Nanobody edits against ribosomal protein bS6

A tryptophan on a beta strand is the landmark of this site on small ribosomal subunit protein bS6 from Alphaproteobacteria. Leucines, tyrosines and charged side chains lie around it. Every structure and change in binding described here came from computation, with nothing measured.

Target: MALYEHLLIARQDISAQAVDALATHLKTIVEGEGGKVEKQEYWGLRGLAYRIKKNRKGHYVLLNINAPAKAVIELERQLKINEDVLRFLTVKVEAFEVSSNKARRDDRADKPEAENTEELV

Starting nanobody: QVQLVESGGGLVQAGDSLRLSCAASGRTDSLLVLGWFRQAPGKERERVASIYPLWGSTDYADSVKGRFTISRDNAKRTLYLQMNTLKPEDTAVYYCAARDMYFRDYWGQGTQVTVSS

A model of the two together, with the target as the first chain:
């Protein structure tokens, strides 16, 4: 059992319901391996550093996961073949980030880029 | 949490090559995307190249495609920018930048590249 912070980025043109269904599917994988999703947080549509599969934005979802490593291995395996998934990142942590629900301050589509530098300074 | 330090800048002639390095330290496993930016005097900072390290996928500004290559050495926690066929218009301060999974941005202090004709 370990703690993981998982960021999922889904393609721009799917519905909020489809994003929620995807997150629910991941929770089922985690629970099936004896783990738990401690928090699920939707961060909305946010920019990508560059266009990925013709998307300039993606749906960002955070999952805080307490699970065996095999749960994360299986979760990532399924995400790699999912057509709705653009990118993801899983980080093993000693404790969950307390202020993760504040990550919505990014209203810019293409950070870090020069055209949006005013908020970076 | 993350510190970025650029090196490898300098004065070169048009047509020369340079390789910039960016040493990353701290909690680098949380970095989602890395990149190089540049700012010429009196101009806005612009993106030069980006990489998503887990996928190895890269993207370049049109002005540098075919001449510049971004890469990363995971073991050394080092990001590189290989700059070939340099032109006077490539003269700028070059910045290493990163964004972590919580949309926090990290910037190096910059390294000057000057290309004389």
């Amino acid at each position: 059992m370990a703690l993981y912070e998982h960021l999922l980025i889904a393609r721009q043109d799917i519905s909020a319901q489809a994003v929620d269904a995807l997150a629910t599917h991941l929770k089922t994988i985690v629970e099936g391996e004896g783990g738990k999703v401690e928090k699920q947080e939707y961060w909305g549509l946010r920019g990508l550093a560059y266009r990925i599969k013709k998307n300039r934005k993606g749906h960002y979802v955070l999952l805080n996961i307490n699970a065996p490593a095999k749960a994360v291995i299986e979760l990532e395996r399924q995400l790699k073949i999912n057509e709705d998934v653009l990118r993801f990142l899983t980080v093993k942590v000693e404790a969950f980030e307390v202020s993760s629900n504040k990550a919505r301050r990014d209203d810019r589509a293409d950070k870090p880029e020069a055209e949006n530098t005013e908020e970076l300074v | 949490q993350v510190q970025l330090v650029e090196s490898g800048g300098g004065l070169v002639q048009a047509g020369d090559s340079l390789r910039l390095s960016c040493a990353a330290s701290g909690r680098t496993d949380s970095l989602l995307v890395l990149g190089w930016f540049r700012q010429a005097p009196g101009k806005e900072r612009e993106r030069v190249a980006s990489i998503y390290p887990l996928w190895g996928s890269t993207d370049y500004a049109d002005s540098v495609k075919g001449r510049f290559t971004i890469s990363r050495d995971n073991a050394k926690r080092t990001l590189y920018l290989q700059m070939n066929t340099l032109k006077p218009e490539d003269t700028a301060v070059y910045y290493c930048a990163a964004r972590d999974m919580y949309f926090r941005d990290y910037w190096g202090q910059g390294t000057q590249v000057t290309v004389s004709s």

Numbering runs sequentially along each chain rather than by an antibody scheme. All edits were to the nanobody, and each variant was built on and compared with the incumbent, the best design so far.

1. Three CDR2 edits came together: L to W at position 54, S to L at 57 and D to N at 59. L54 grazed target F88 and L89, S57 hydrogen-bonded to target Y50 and R87, and D59 rested on that tyrosine. The variant was predicted to impair binding greatly. W54 reached target L89, but L57 kept no hydrogen bonds and neighbouring contacts loosened, which may have outweighed the gain.

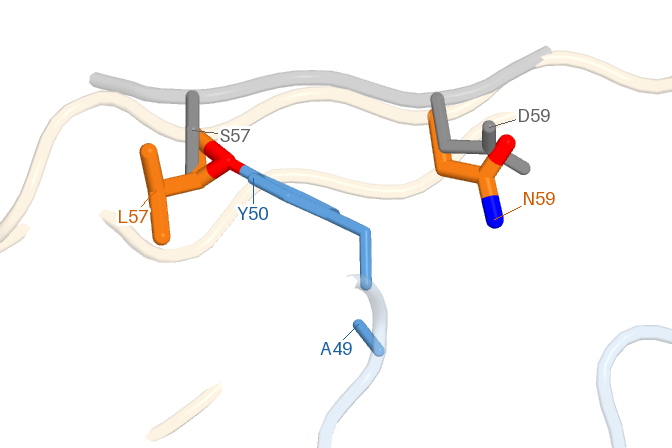
S to L at 57 and D to N at 59 near target A49 and Y50, with old side chains gray, new ones orange and target residues blue. Here and below, any dashes link polar atoms that lie close in one sampled model; the text follows the consensus of the predictions, so the two can differ.

2. The edit was Y to Q at position 102, in CDR3. The tyrosine hydrogen-bonded to target E5 and lay against target W43, L62, E97 and S100. Binding was predicted to be severely impaired, and no reliable pose emerged. Glutamine can hydrogen-bond, but probably could not replace the ring's reach and broad surface.

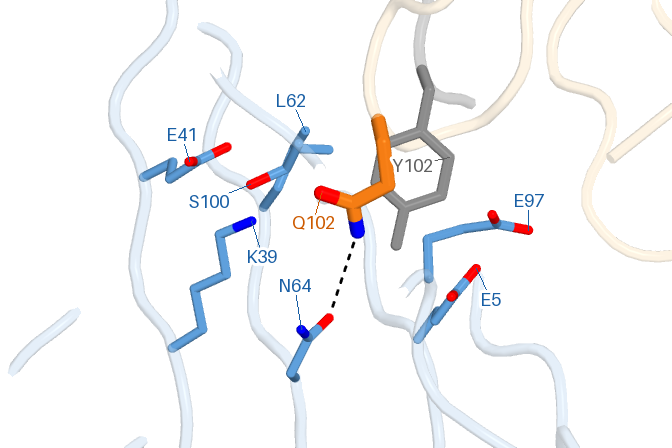
Y to Q at 102, with target E5, L62 and E97.

3. This variant combined L to T at position 54, R to Y at 99 and Y to I at 102. L54 skimmed target F88 and L89, R99 sat near the like-charged target R108, and Y102 contacted target E5 and W43. It was predicted to impair binding heavily and gave no dependable pose. Losing the tyrosine could alone explain that, given variant 2.

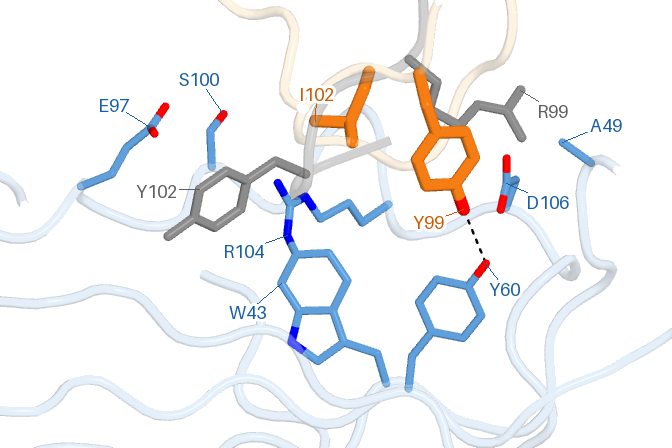
Y to I at 102 and R to Y at 99, with target W43, Y60 and E97.

4. Next came T to I at position 58, a CDR2 residue that only brushed target Y50. This was predicted to improve binding and became the incumbent. I58 had no lasting target contact, but the L54 backbone gained a hydrogen bond to target R87 and W55 met target I9, while S50 and Y52 lost some contacts. The benefit was presumably indirect, through the loop's seating.

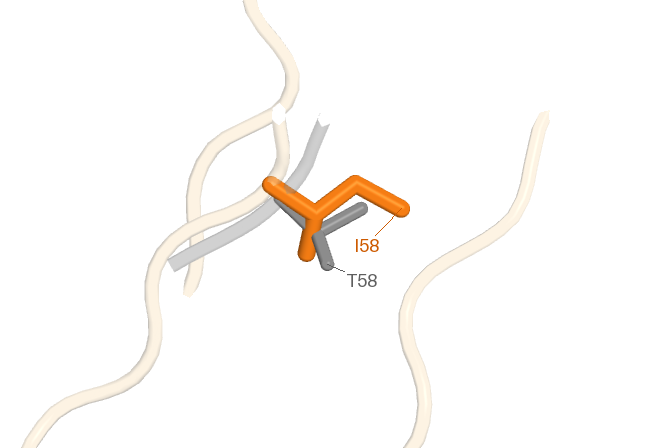
T to I at 58, with no target residue near enough to draw.

5. The edits were P to T at position 53, S to D at 57 and M to L at 101. P53 made no consistent target contact, S57 leaned on target Y50, and M101 lay on target E5, L7 and L89. The trio was predicted to impair binding sharply, leaving no trustworthy pose. Removing proline may have loosened CDR2, though no edit was isolated.

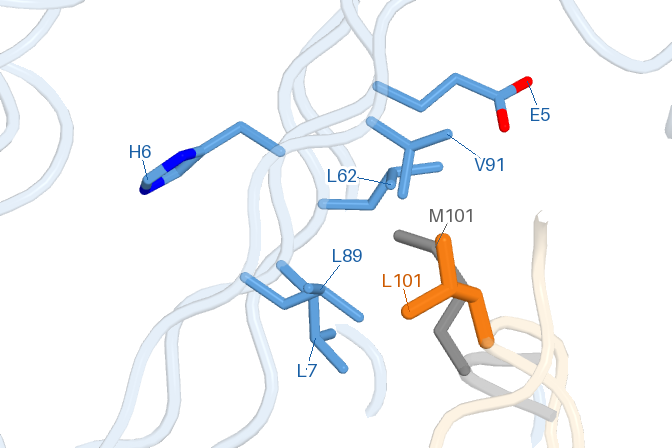
M to L at 101, with target E5, L7 and L89.

6. In CDR1, the edit was S to F at position 30, where serine lightly touched target L89 and V91. Binding was predicted to be greatly impaired. Phenylalanine touched the same residues just as lightly, and D59 gained contact with target Y50. These contacts did not explain the drop.

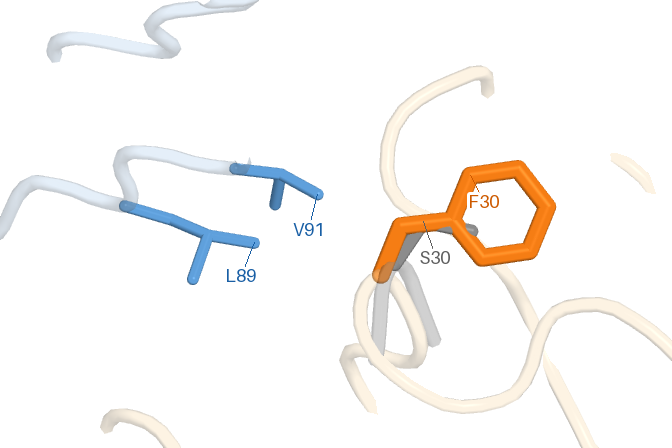
S to F at 30 beside target L89 and V91.

7. R to Y at position 104 replaced a CDR3 arginine that formed a salt bridge with target E97. The edit was predicted to impair binding. Tyrosine merely grazed target S99, so the lost charge pair was the likely cost.

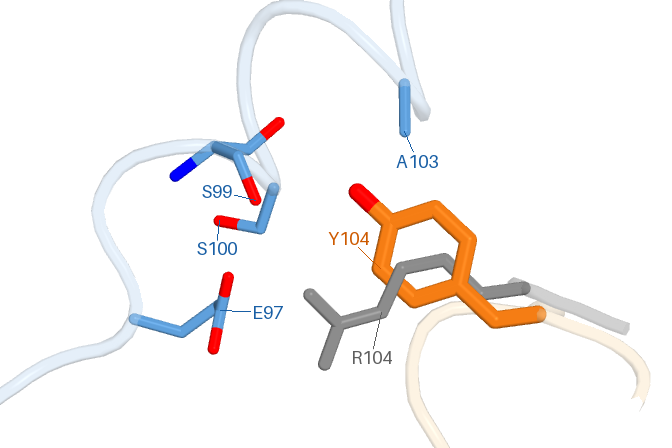
R to Y at 104 near target E97 and S99.

8. This variant joined D to N at position 29, S to D at 57 and F to L at 103. D29 skimmed target L89 and V91, S57 rested on target Y50, and F103 lay against target W43, R46, Y60 and V121. Binding was predicted to improve, and all three edits were carried forward. In a shifted pose, D57 formed a salt bridge with target R87 and a backbone hydrogen bond to target Y50, while L103 kept target W43, R46 and Y60. The charge pair plausibly helped, but the credit could not be divided.

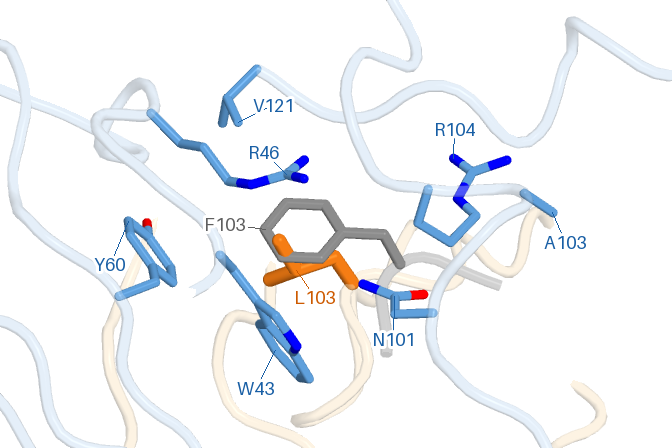
F to L at 103, with target W43, R46 and Y60.

9. The edits were Y to I at position 52, R to L at 99 and D to R at 105. Y52 hydrogen-bonded to the target A49 backbone and contacted target Y50, I52 and R87. R99 and D105 touched target L120, the arginine also bonding to its backbone. The set was predicted to impair binding severely. The new isoleucine kept only target Y50, while L99 and R105 found other contacts in the target's tail. Losing the well-connected tyrosine probably contributed.

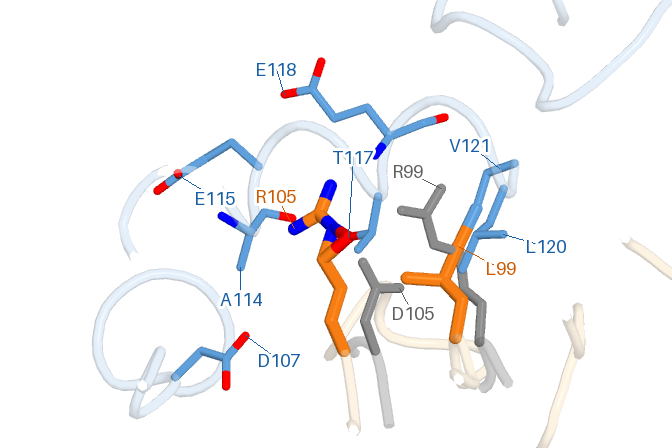
D to R at 105 and R to L at 99, with target A114, E118, L120 and V121.

10. G to D at position 56 accompanied M to L at 101. The glycine had no regular target contact, and the methionine lay on target E5, H6, L7 and V91. Predicted to improve binding, this pair entered the incumbent. L101 traded target H6 for L89, S30 settled on target V91, and D56 made no lasting contact. Leucine may have suited this hydrophobic patch, although neither edit was tested alone. Since the incumbent now held both D57 and L101, suspicion for variant 5 fell on the proline edit.

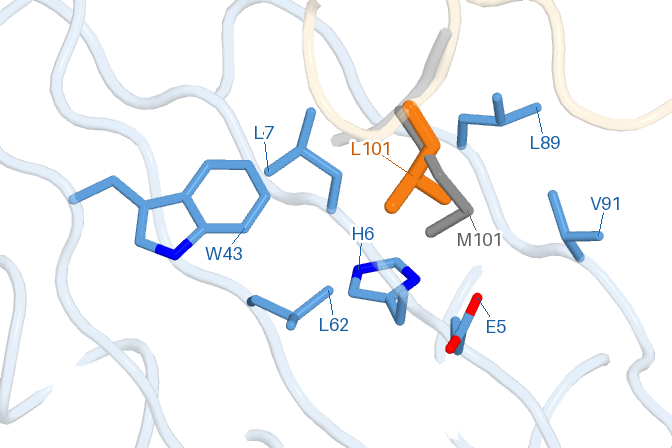
M to L at 101 among target E5, L7, L89 and V91.

11. This variant carried D to F at position 57, D to S at 59 and L to I at 101. D57 paired with target R87, D59 rested on target Y50, and L101 covered target L7, L89 and V91. Binding was predicted to be drastically impaired, with no credible pose. The missing salt bridge or isoleucine's different branching could have contributed.

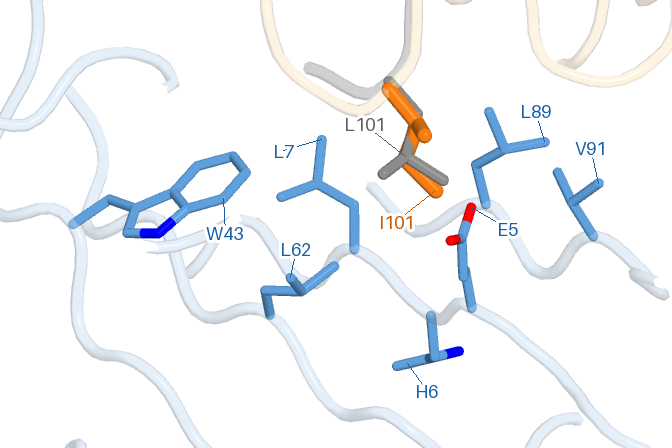
L to I at 101, with target L7, L89 and V91.

12. The edits were V to P at position 33, P to L at 53 and D to Y at 105. V33 touched target A49, P53 had no stable target contact, and D105 touched target V121. They were predicted to impair binding greatly, and the pose was unreliable. Adding one proline and removing another may have distorted the loops.

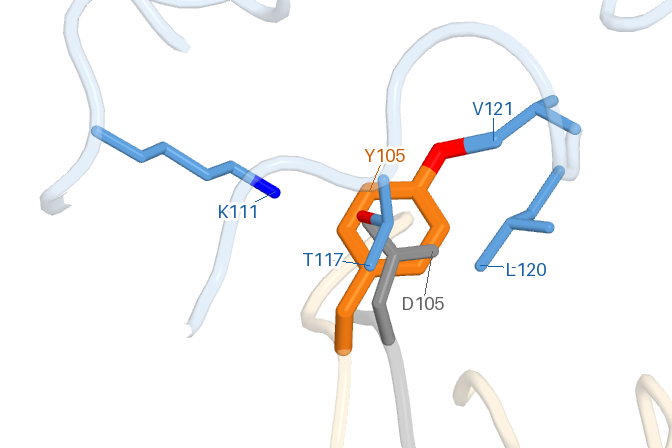
D to Y at 105 near target L120 and V121.

13. L to F at position 103 came with D to S at 105. The leucine contacted target W43, R46 and Y60, and the aspartate target V121. Binding was predicted to be impaired. F103 missed target W43, S105 moved to target L120, and L101 lost target L89. The ring may have fitted this pose less well, though the serine could share the blame.

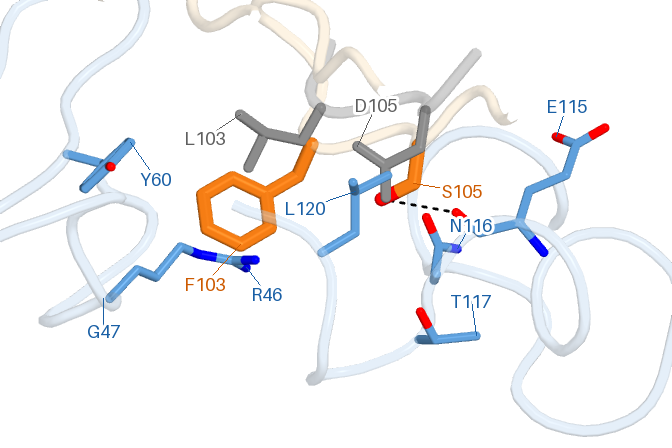
L to F at 103 and D to S at 105, with target R46, Y60 and L120.

14. This variant paired R to P at position 99 with Y to F at 102. R99 lay on target L120 and V121, while Y102 hydrogen-bonded to target E5 and contacted target W43, L62 and E97. The pair was predicted to impair binding severely and yielded no convincing pose. Either the missing hydroxyl or a proline-constrained CDR3 could have been responsible.

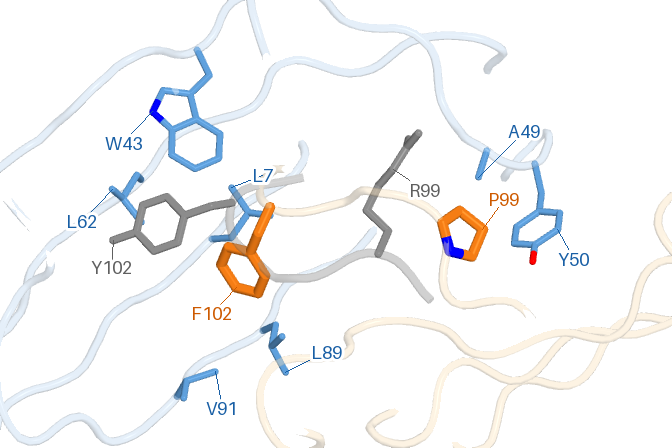
Y to F at 102 and R to P at 99, with target W43, Y50 and L62.

15. The edits were I to V at position 51, which grazed target Y50, and D to A at 57, which bonded to target Y50 and R87. Together they were predicted to impair binding. V51 had no persistent target contact. A57 kept the backbone hydrogen bond but lost the salt bridge, suggesting that the charge mattered.

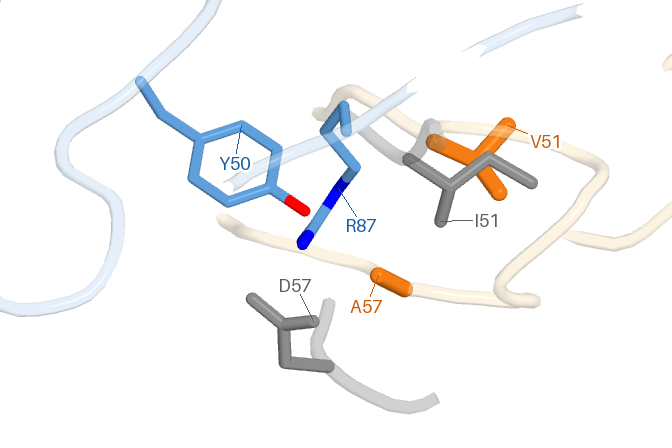
D to A at 57 and I to V at 51, with target Y50 and R87.

16. N to D at position 29 was combined with L to Y at 103. N29 skimmed target L89, V91 and K92, and L103 contacted target W43, R46 and Y60. Binding was predicted to be impaired. Y103 gained a hydrogen bond to the target G47 backbone but missed target W43, and L101 lost target L89 and V91. As in variant 13, a ring here may have unseated the nearby leucine.

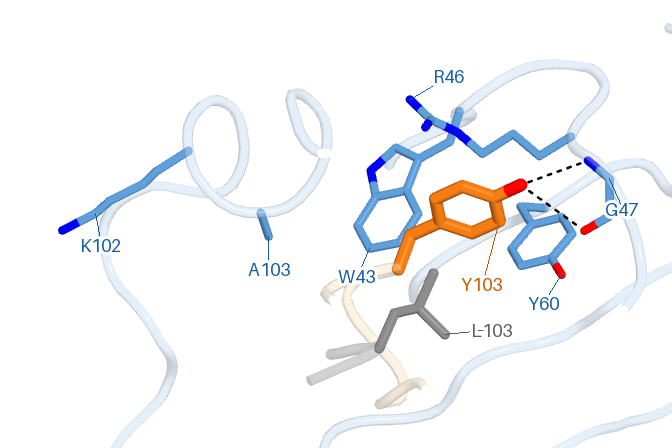
L to Y at 103, with target W43, R46, G47 and Y60.

17. The edit was A to E at position 97, at the base of CDR3 and without regular target contact. It was predicted to leave binding about unchanged and was not kept. The pose shifted and D57 gained a hydrogen bond to target Y50, but the glutamate found no steady partner, which may explain the lack of effect.

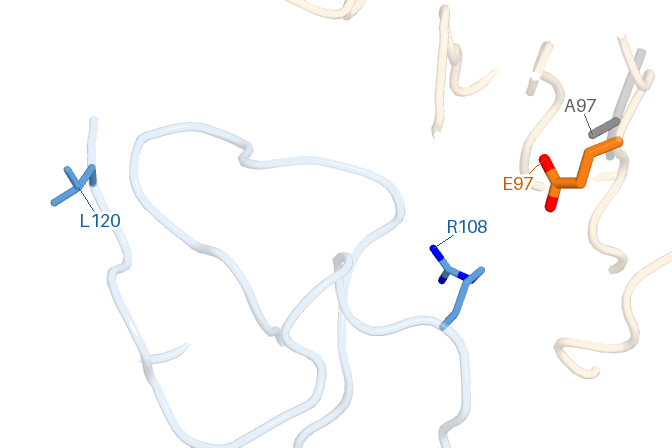
A to E at 97, with target R108 and L120.

18. N to D at position 29 was tried alone, where asparagine brushed target L89, V91 and K92. Predicted binding hardly moved, and the incumbent stayed. Aspartate made the same light contacts. This pointed to the edits at 57 and 103 for the gain in variant 8, and to the tyrosine for the loss in variant 16.

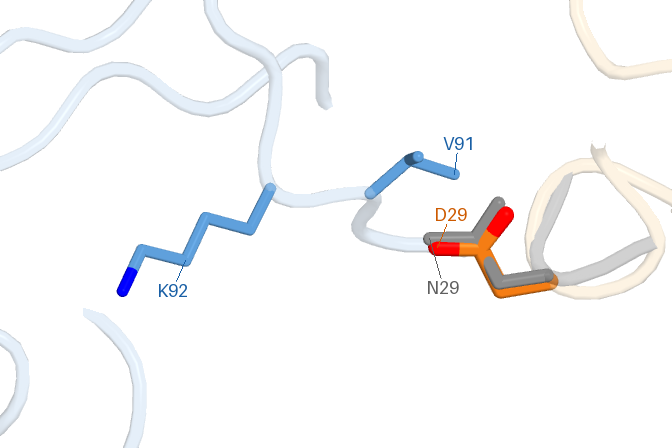
N to D at 29 beside target V91 and K92.

The best design was variant 10, carrying N29, D56, D57, I58, L101 and L103. It was predicted to bind far better than the starting nanobody, with a confidently modelled interface.

Final nanobody: QVQLVESGGGLVQAGDSLRLSCAASGRTNSLLVLGWFRQAPGKERERVASIYPLWDDIDYADSVKGRFTISRDNAKRTLYLQMNTLKPEDTAVYYCAARDLYLRDYWGQGTQVTVSS

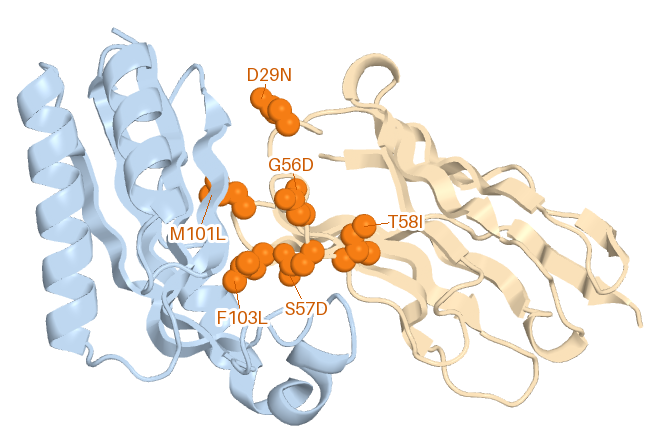
The final complex, with the target pale blue, the binder pale orange and side chains that differ from the start as orange spheres.

The predictions favored a binder gripping this target mainly through CDR3 and CDR2. In CDR3, the clearest preferences were tyrosine at 102, bonding to target E5 and lying against target W43 and L62, and arginine at 104 opposite target E97. Leucines suited 101, over target L7, L89 and V91, and 103, against target W43, R46 and Y60. In CDR2, the favored set was tyrosine at 52 along the target A49 to I52 loop, aspartate at 57 facing target R87, and isoleucine at 58, apparently acting indirectly. Evidence for 52, 57, 101 and 103 came from combined edits. The predictions argued against breaking either salt bridge, replacing Y102, or putting phenylalanine at 30, and more tentatively against an aromatic ring at 103 or removing the proline at 53.